Client: My target is a bacterial cytoplasmic protein, with this sequence: MKSTYLPYSGREGEIKNKVLFERCVTGTLCRWHEYGNKDYHAKYVGEIENGKPYGQGKLTFPNGNKYEGEWKDGKYDGQGTITFSNGDKLVGEYKDGKPWNVKGYDKNENITNKVVNGKKIKN

My starting binder is this nanobody: DVQLVESGGGLVQPGGSLRLSCAASESFFILYDMAWYRQGPGEQRELVAVISSSGSTTYADSVKGRFTISRDNAKNMVYLLMSNLRPEDTAVYYCNRKDFFPWGQGTQVTVSS

Folding the sequences together gives this model.
């Protein structure tokens, strides 16, 4: 049996990384929780420090959008890639939870936009 | 944390137009599908329009052809352009992530003859 490729089974907690869910309570307060439902909550899988994403990890939203890359104190920060559910990507440097120096690509890998020092630049 | 501030409401005559704005200050905005909801006097809150993170839009049947949702990911803004307004469009309008439960204060739209 090949061990190098297995589809994700959908079971929580079976992967080696720690799992968190972004859950929001009444009001505007959102926090990271160990329990949640991927159909309703963004699901994080990766390294954790002080109960928050920190280091390498992946956040997947119920709409299929995701971020993979570096994290600091619960926010994406460093090198990473946003992949949208339609196949578009935003690749590069993120800072304090925002695209900072990134290039956008459509599903055919054509450059569609850029963000330089936090500001979107027309193609 | 997610903070959403709705603005642009007001009093308008039937047939008039109004543009609502929604300012978001949070880091995950570009990944969210965003929506406008409304709640009229004595009514349940209803979904009015959705714009996906990629820009695709959908509308409630009651507003199709009259309302336009749009977004500006560089400014973290969502807009609702309302045209040909009717008294039944009178409501508090709320901007939020689609299917997100915490709600802001909203912005009042009143259409009176």
């Amino acid at each position: 049996m090949k061990s190098t490729y297995l589809p994700y089974s959908g079971r929580e907690g079976e992967i080696k990384n720690k799992v968190l869910f972004e859950r929001c309570v009444t009001g505007t307060l959102c926090r990271w929780h160990e329990y949640g439902n991927k159909d309703y909550h963004a699901k994080y899988v990766g390294e954790i420090e002080n109960g928050k994403p920190y280091g390498q990890g992946k956040l997947t939203f119920p709409n299929g959008n995701k971020y993979e890359g570096e994290w600091k104190d619960g926010k994406y920060d460093g090198q990473g890639t946003i992949t949208f559910s339609n196949g578009d990507k935003l690749v590069g440097e993120y800072k304090d939870g925002k695209p900072w120096n990134v290039k956008g690509y459509d599903k055919n890998e054509n450059i569609t936009n850029k963000v330089v020092n936090g500001k979107k630049i027309k193609n | 944390d997610v903070q959403l501030v709705e603005s642009g409401g007001g009093l308008v005559q039937p047939g008039g137009s109004l543009r609502l704005s929604c300012a978001a200050s949070e880091s995950f905005f570009i990944l969210y599908d965003m929506a406008w909801y409304r709640q009229g006097p004595g009514e349940q809150r209803e979904l009015v329009a959705v714009i996906s993170s990629s820009g695709s839009t959908t509308y409630a049947d009651s507003v199709k052809g009259r309302f336009t949702i749009s977004r500006d990911n560089a400014k973290n803004m969502v807009y609702l352009l309302m045209s040909n307004l009717r008294p039944e469009d009178t409501a508090v309008y709320y901007c939020n992530r689609k299917d997100f439960f915490p709600w802001g204060q909203g912005t009042q739209v009143t259409v009176s003859s």

What is the site like?

Consultant: The target's strands present hydrophobic side chains, including W32, L59, F61, W71 and I82, along with polar E22 and N65. Its loops contribute T26 to T28, Y40, N63 and G74 to Y76. Numbering runs sequentially along each chain, with no antibody scheme. All structures and binding outcomes here are computed, not measured. The starting nanobody has no reliable pose, so its contacts are unknown.

Client: Does the first trial, F28D in the binder's CDR1, improve binding?

Consultant: No, it is a predicted regression. The pose remains uncertain, so contacts cannot explain the cost of trading an aromatic ring for a charge.

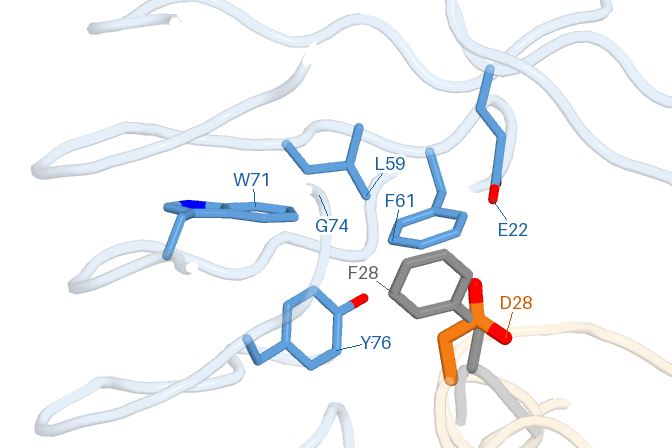
F28D, with the old side chain in gray, the new in orange and target residues, including L59, F61 and W71, in blue. In every panel, a dashed line is a polar contact in that particular model; only those that persist from model to model count as bonds in the text.

Client: Is P102S, in CDR3, a stronger binder than the starting design?

Consultant: No, it is modelled as equivalent and is not kept. The serine rests against target T26 and hydrogen-bonds to the G27 backbone, without evident benefit.

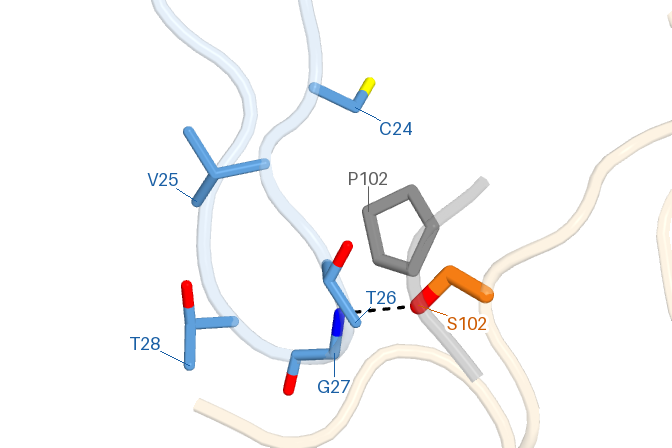
P102S with target residues C24 to T28.

Client: Is the interaction likely to be reinforced by D33E in CDR1?

Consultant: No, it is predicted to be undermined. Glutamate keeps the charge and adds length, but there is no dependable pose to show why that matters.

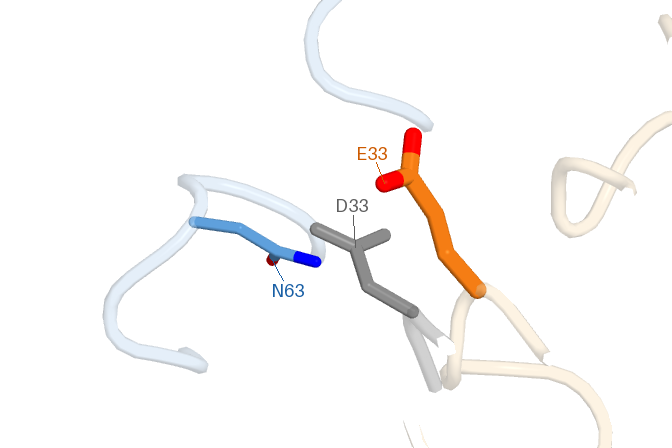
D33E with target N63.

Client: What does L31Y/P102Y, in CDR1 and CDR3, do to affinity?

Consultant: It reduces predicted affinity. The binder still has no clear placement, and neither tyrosine can be blamed alone.

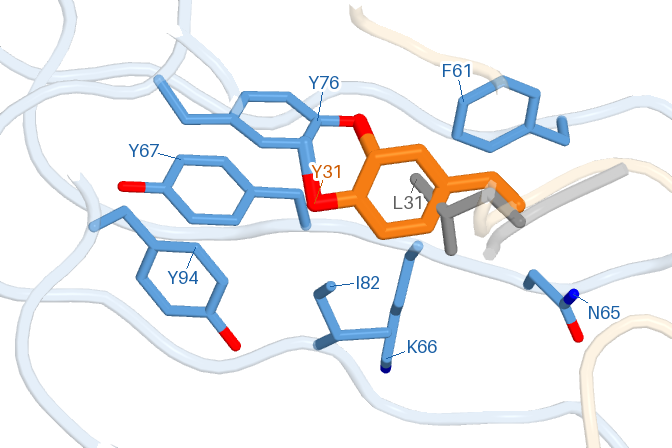
L31Y with target F61, N65 and I82.

Client: Rank D33A against the starting design: which binds more strongly?

Consultant: The starting design is expected to, and remains the best design so far. Alanine removes the carboxylate, though no trustworthy contacts account for the loss.

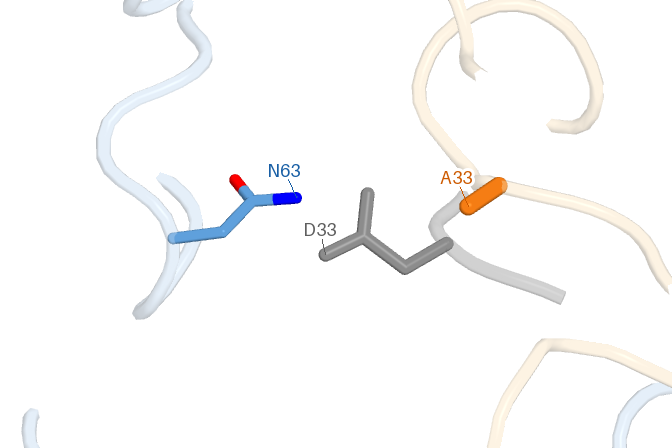
D33A with target N63.

Client: Does S27Q, in CDR1, render the binder less effective?

Consultant: No, it is predicted to be more effective, and is carried forward. A pose emerges in which the glutamine hydrogen-bonds to the backbone of target G74 and lies against K75 and G97. Its length probably lets it reach a loop that serine cannot.

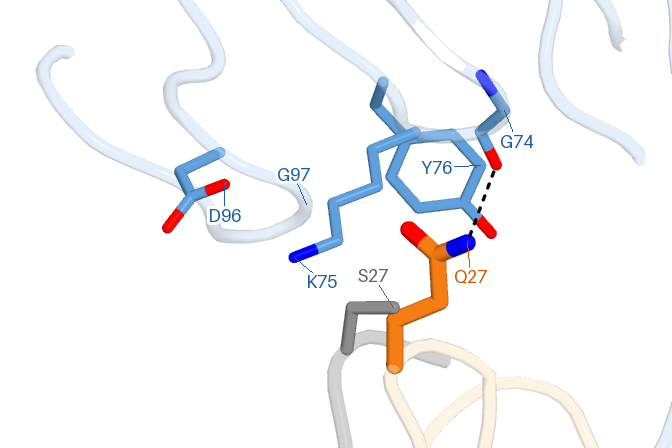
S27Q with target G74, K75 and G97.

Client: Q27S/S54G reverts that glutamine and replaces a CDR2 serine that grazes target N86. Is it an improvement?

Consultant: No, a computed regression, and the pose becomes uncertain again. That fits a role for the glutamine, although S54G may contribute.

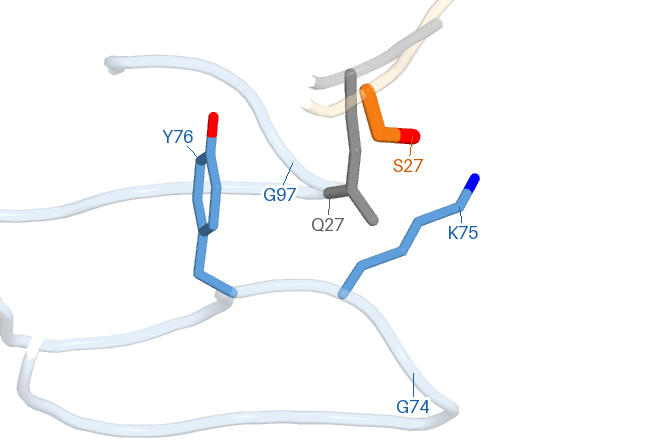
Q27S with target G74, K75, Y76 and G97.

Client: In CDR1, Y32 hydrogen-bonds to target E22 and contacts F61. Is Y32I stronger than the best design so far?

Consultant: Yes, it is modelled as stronger, and joins S27Q. Isoleucine keeps the F61 contact, and binder framework residue W103 now meets target T26. Hydrophobic packing seems to matter more at this position than the hydrogen bond.

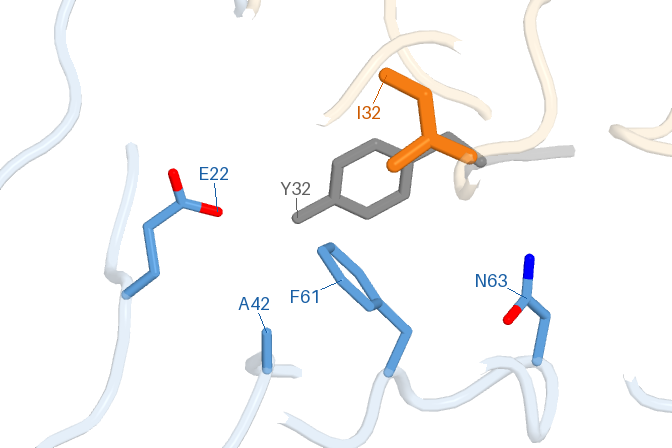
Y32I with target E22 and F61.

Client: Binder F28 sits among target E22, W32, L59, F61, W71 and Y76, while S53 in CDR2 hydrogen-bonds to target N65. Is F28W/S53D likely to reinforce the interaction?

Consultant: No, it is predicted to undermine it severely, leaving no credible pose. Tryptophan may overfill the pocket, or aspartate may suit N65 poorly; the trial cannot separate them.

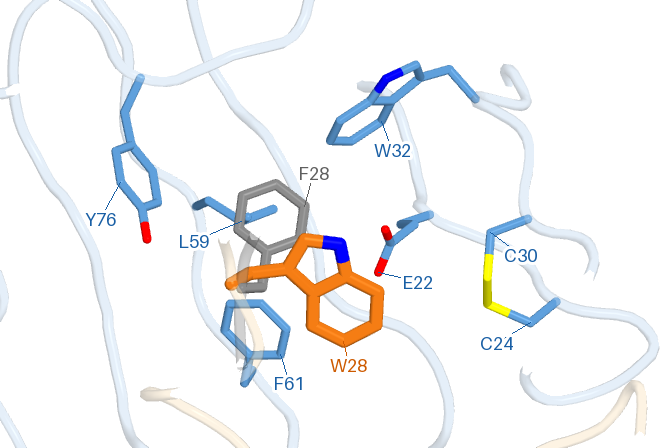
F28W laid onto the earlier design's pose, with target W32, L59, F61 and Y76.

Client: F100, in CDR3, touches target C24. What does F100Y do to affinity?

Consultant: It raises computed affinity and is kept. Tyrosine still touches C24, hydrogen-bonds to its backbone and also contacts target Y40 and H41, while binder W103 leaves target T26. The added hydroxyl plausibly anchors the ring.

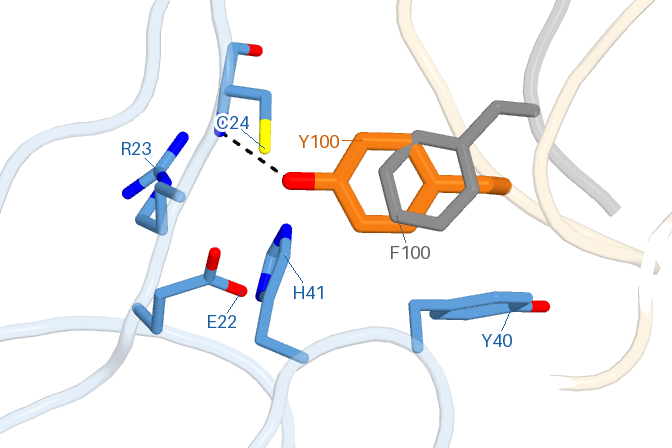
F100Y with target C24, Y40 and H41.

Client: Binder Q27 now hydrogen-bonds to the backbones of target G74 and Y76 and rests on K75 and G97. How does Q27N rank against the best design so far?

Consultant: The glutamine version is predicted to bind more strongly. Asparagine only brushes target E22 and K75, though binder D1 gains contact with target L29. One methylene shorter, the amide apparently cannot reach its partners.

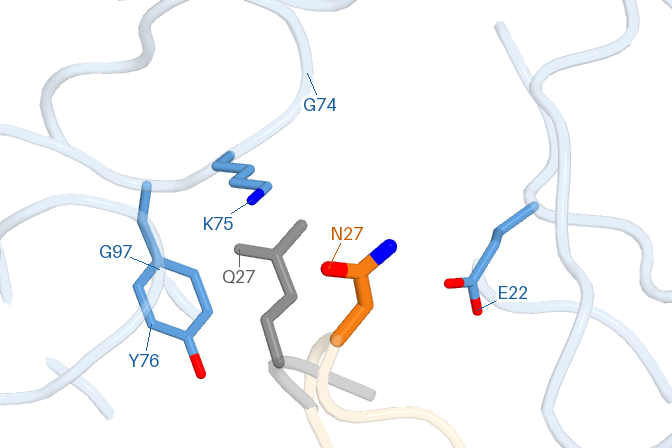
Q27N with target E22, G74, K75 and Y76.

Client: Binder D33 lies against target N63 and hydrogen-bonds to it. Does D33S make the binder less effective?

Consultant: Yes, far less effective in the predictions, with serine hardly reaching N63. Given the glutamate and alanine results, this position seems to need a carboxylate at just aspartate's reach.

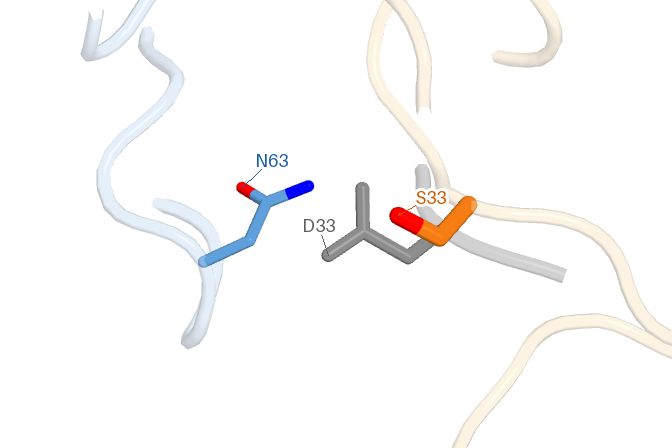
D33S with target N63.

Client: E26 in CDR1 has no consistent target contact, and F101 in CDR3 leans on target Y40. Does E26Y/F101Q improve binding?

Consultant: Yes, a predicted improvement, and both are carried forward. Y26 hydrogen-bonds to target E22 and packs against E22, T28 and C30, while Q101 makes no lasting contact. Binder Y100 gains a hydrogen bond to the target Y40 backbone, and W103 returns to target T26. In exchange, binder R97 loses its salt bridge to E22, Q27 its bond to the Y76 backbone, and D33 its packing against N63. Replacing an acid near E22 with an aromatic donor could explain the gain, but neither substitution is tested alone.

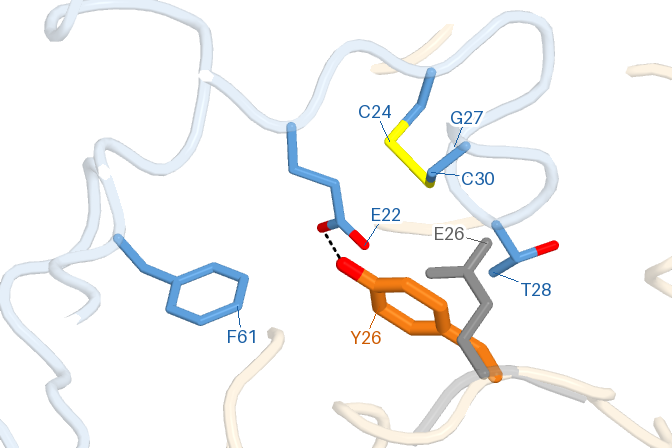
E26Y with target E22, T28 and C30.

Client: Besides bonding to Y40, binder Y100 now contacts target C24, T26 and G27. Is Y100F a stronger binder?

Consultant: No, it is computed to be equivalent, so tyrosine stays. Phenylalanine keeps the packing without the bond, and binder D33 loses its hydrogen bond to target N63. The hydroxyl's earlier advantage seems to depend on the ring's surroundings, which have changed.

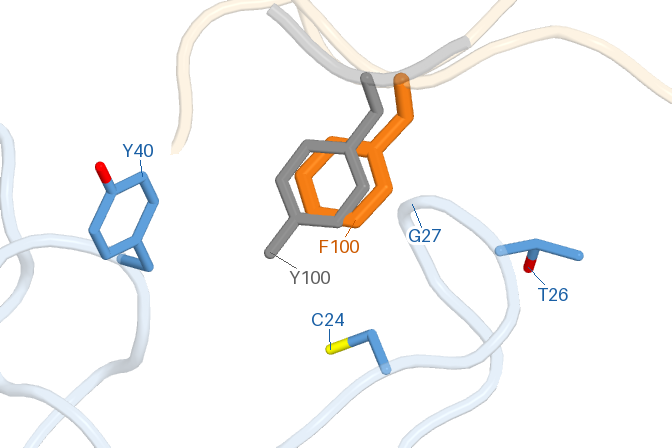
Y100F with target C24, T26, G27 and Y40.

Client: Binder L31 nestles against target F61, N65 and I82, and its backbone hydrogen-bonds to N63 and N65. Is L31D likely to reinforce the interaction?

Consultant: No, it is expected to weaken it greatly, and the binder can no longer be placed reliably. Burying a charge against F61 and I82 is probably costly.

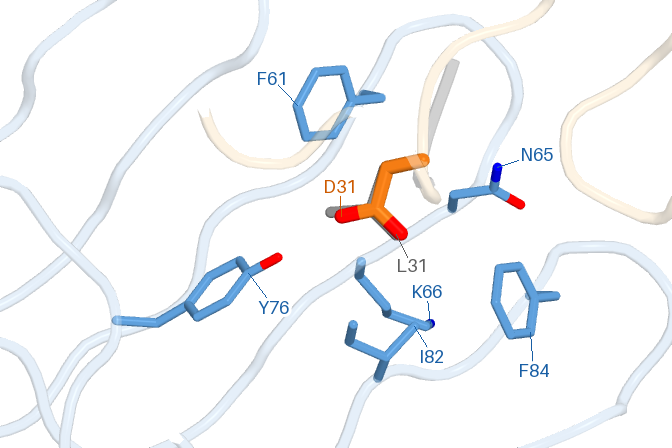
L31D laid onto the earlier design's pose, with target F61, N65 and I82.

Client: What does Y26N do to affinity, given that tyrosine's contacts with target E22, T28 and C30?

Consultant: It reduces modelled affinity. Asparagine merely skims all three, suggesting that a small polar group cannot replace the ring's surface and reach.

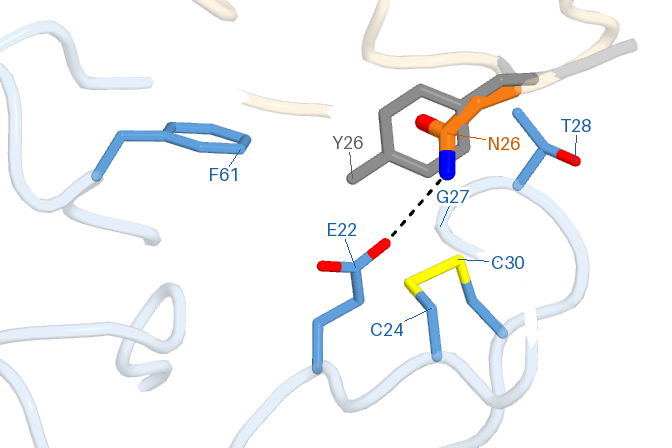
Y26N with target E22, T28 and C30.

Client: L31F replaces the leucine beside target F61, N65 and I82. Which binds more strongly, this variant or the best design so far?

Consultant: The predictions favor the best design so far. Phenylalanine keeps leucine's contacts and adds target K66, Y67 and Y76, but binder L4 leaves target T28 and Y100 loses its bond to target Y40. The bulkier ring may shift the binder at the expense of contacts elsewhere.

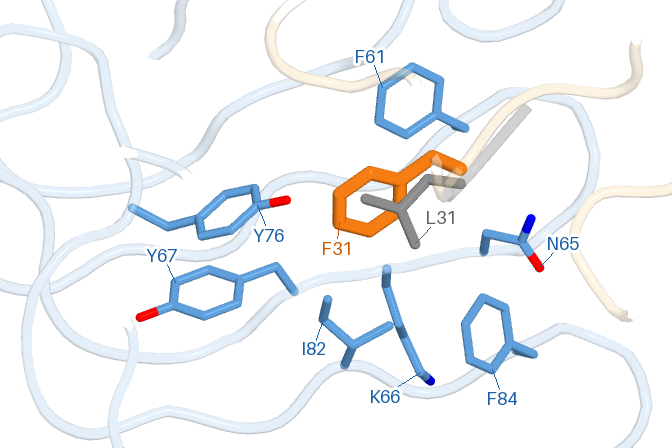
L31F with target F61, K66, Y67, Y76 and I82.

Client: Which design is best overall?

Consultant: E26Y/S27Q/Y32I/F100Y/F101Q is predicted to bind far better than the start, with moderate confidence in its interface. Its sequence is: DVQLVESGGGLVQPGGSLRLSCAASYQFFILIDMAWYRQGPGEQRELVAVISSSGSTTYADSVKGRFTISRDNAKNMVYLLMSNLRPEDTAVYYCNRKDYQPWGQGTQVTVSS

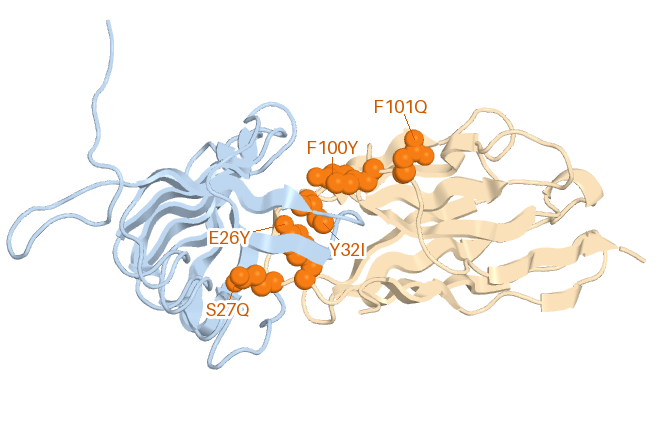
The final complex, with the target in pale blue, the binder in pale orange and side chains that differ from the start as orange spheres.

Client: What does this target want from a binder?

Consultant: The predictions favor an interface carried mainly by CDR1. Its core is hydrophobic: F28 in the target's aromatic pocket, I30 against I82 and P99, and aliphatic L31 and I32 against F61. Around it, they favor polar groups with suitable reach: tyrosine at 26 for target E22, glutamine at 27 for the G74 backbone, and aspartate at 33 for N63. Binder S53 adds a hydrogen bond to target N65, and position 100 supplies an aromatic ring against target C24, T26 and G27, where tyrosine and phenylalanine ultimately serve alike.

They disfavor aspartate at binder positions 28 and 31, shorter side chains at 26 and 27, and replacing D33, even with glutamate. Extra bulk also looks unhelpful at 31, even when it adds contacts, and possibly at 28, where tryptophan appears only alongside S53D.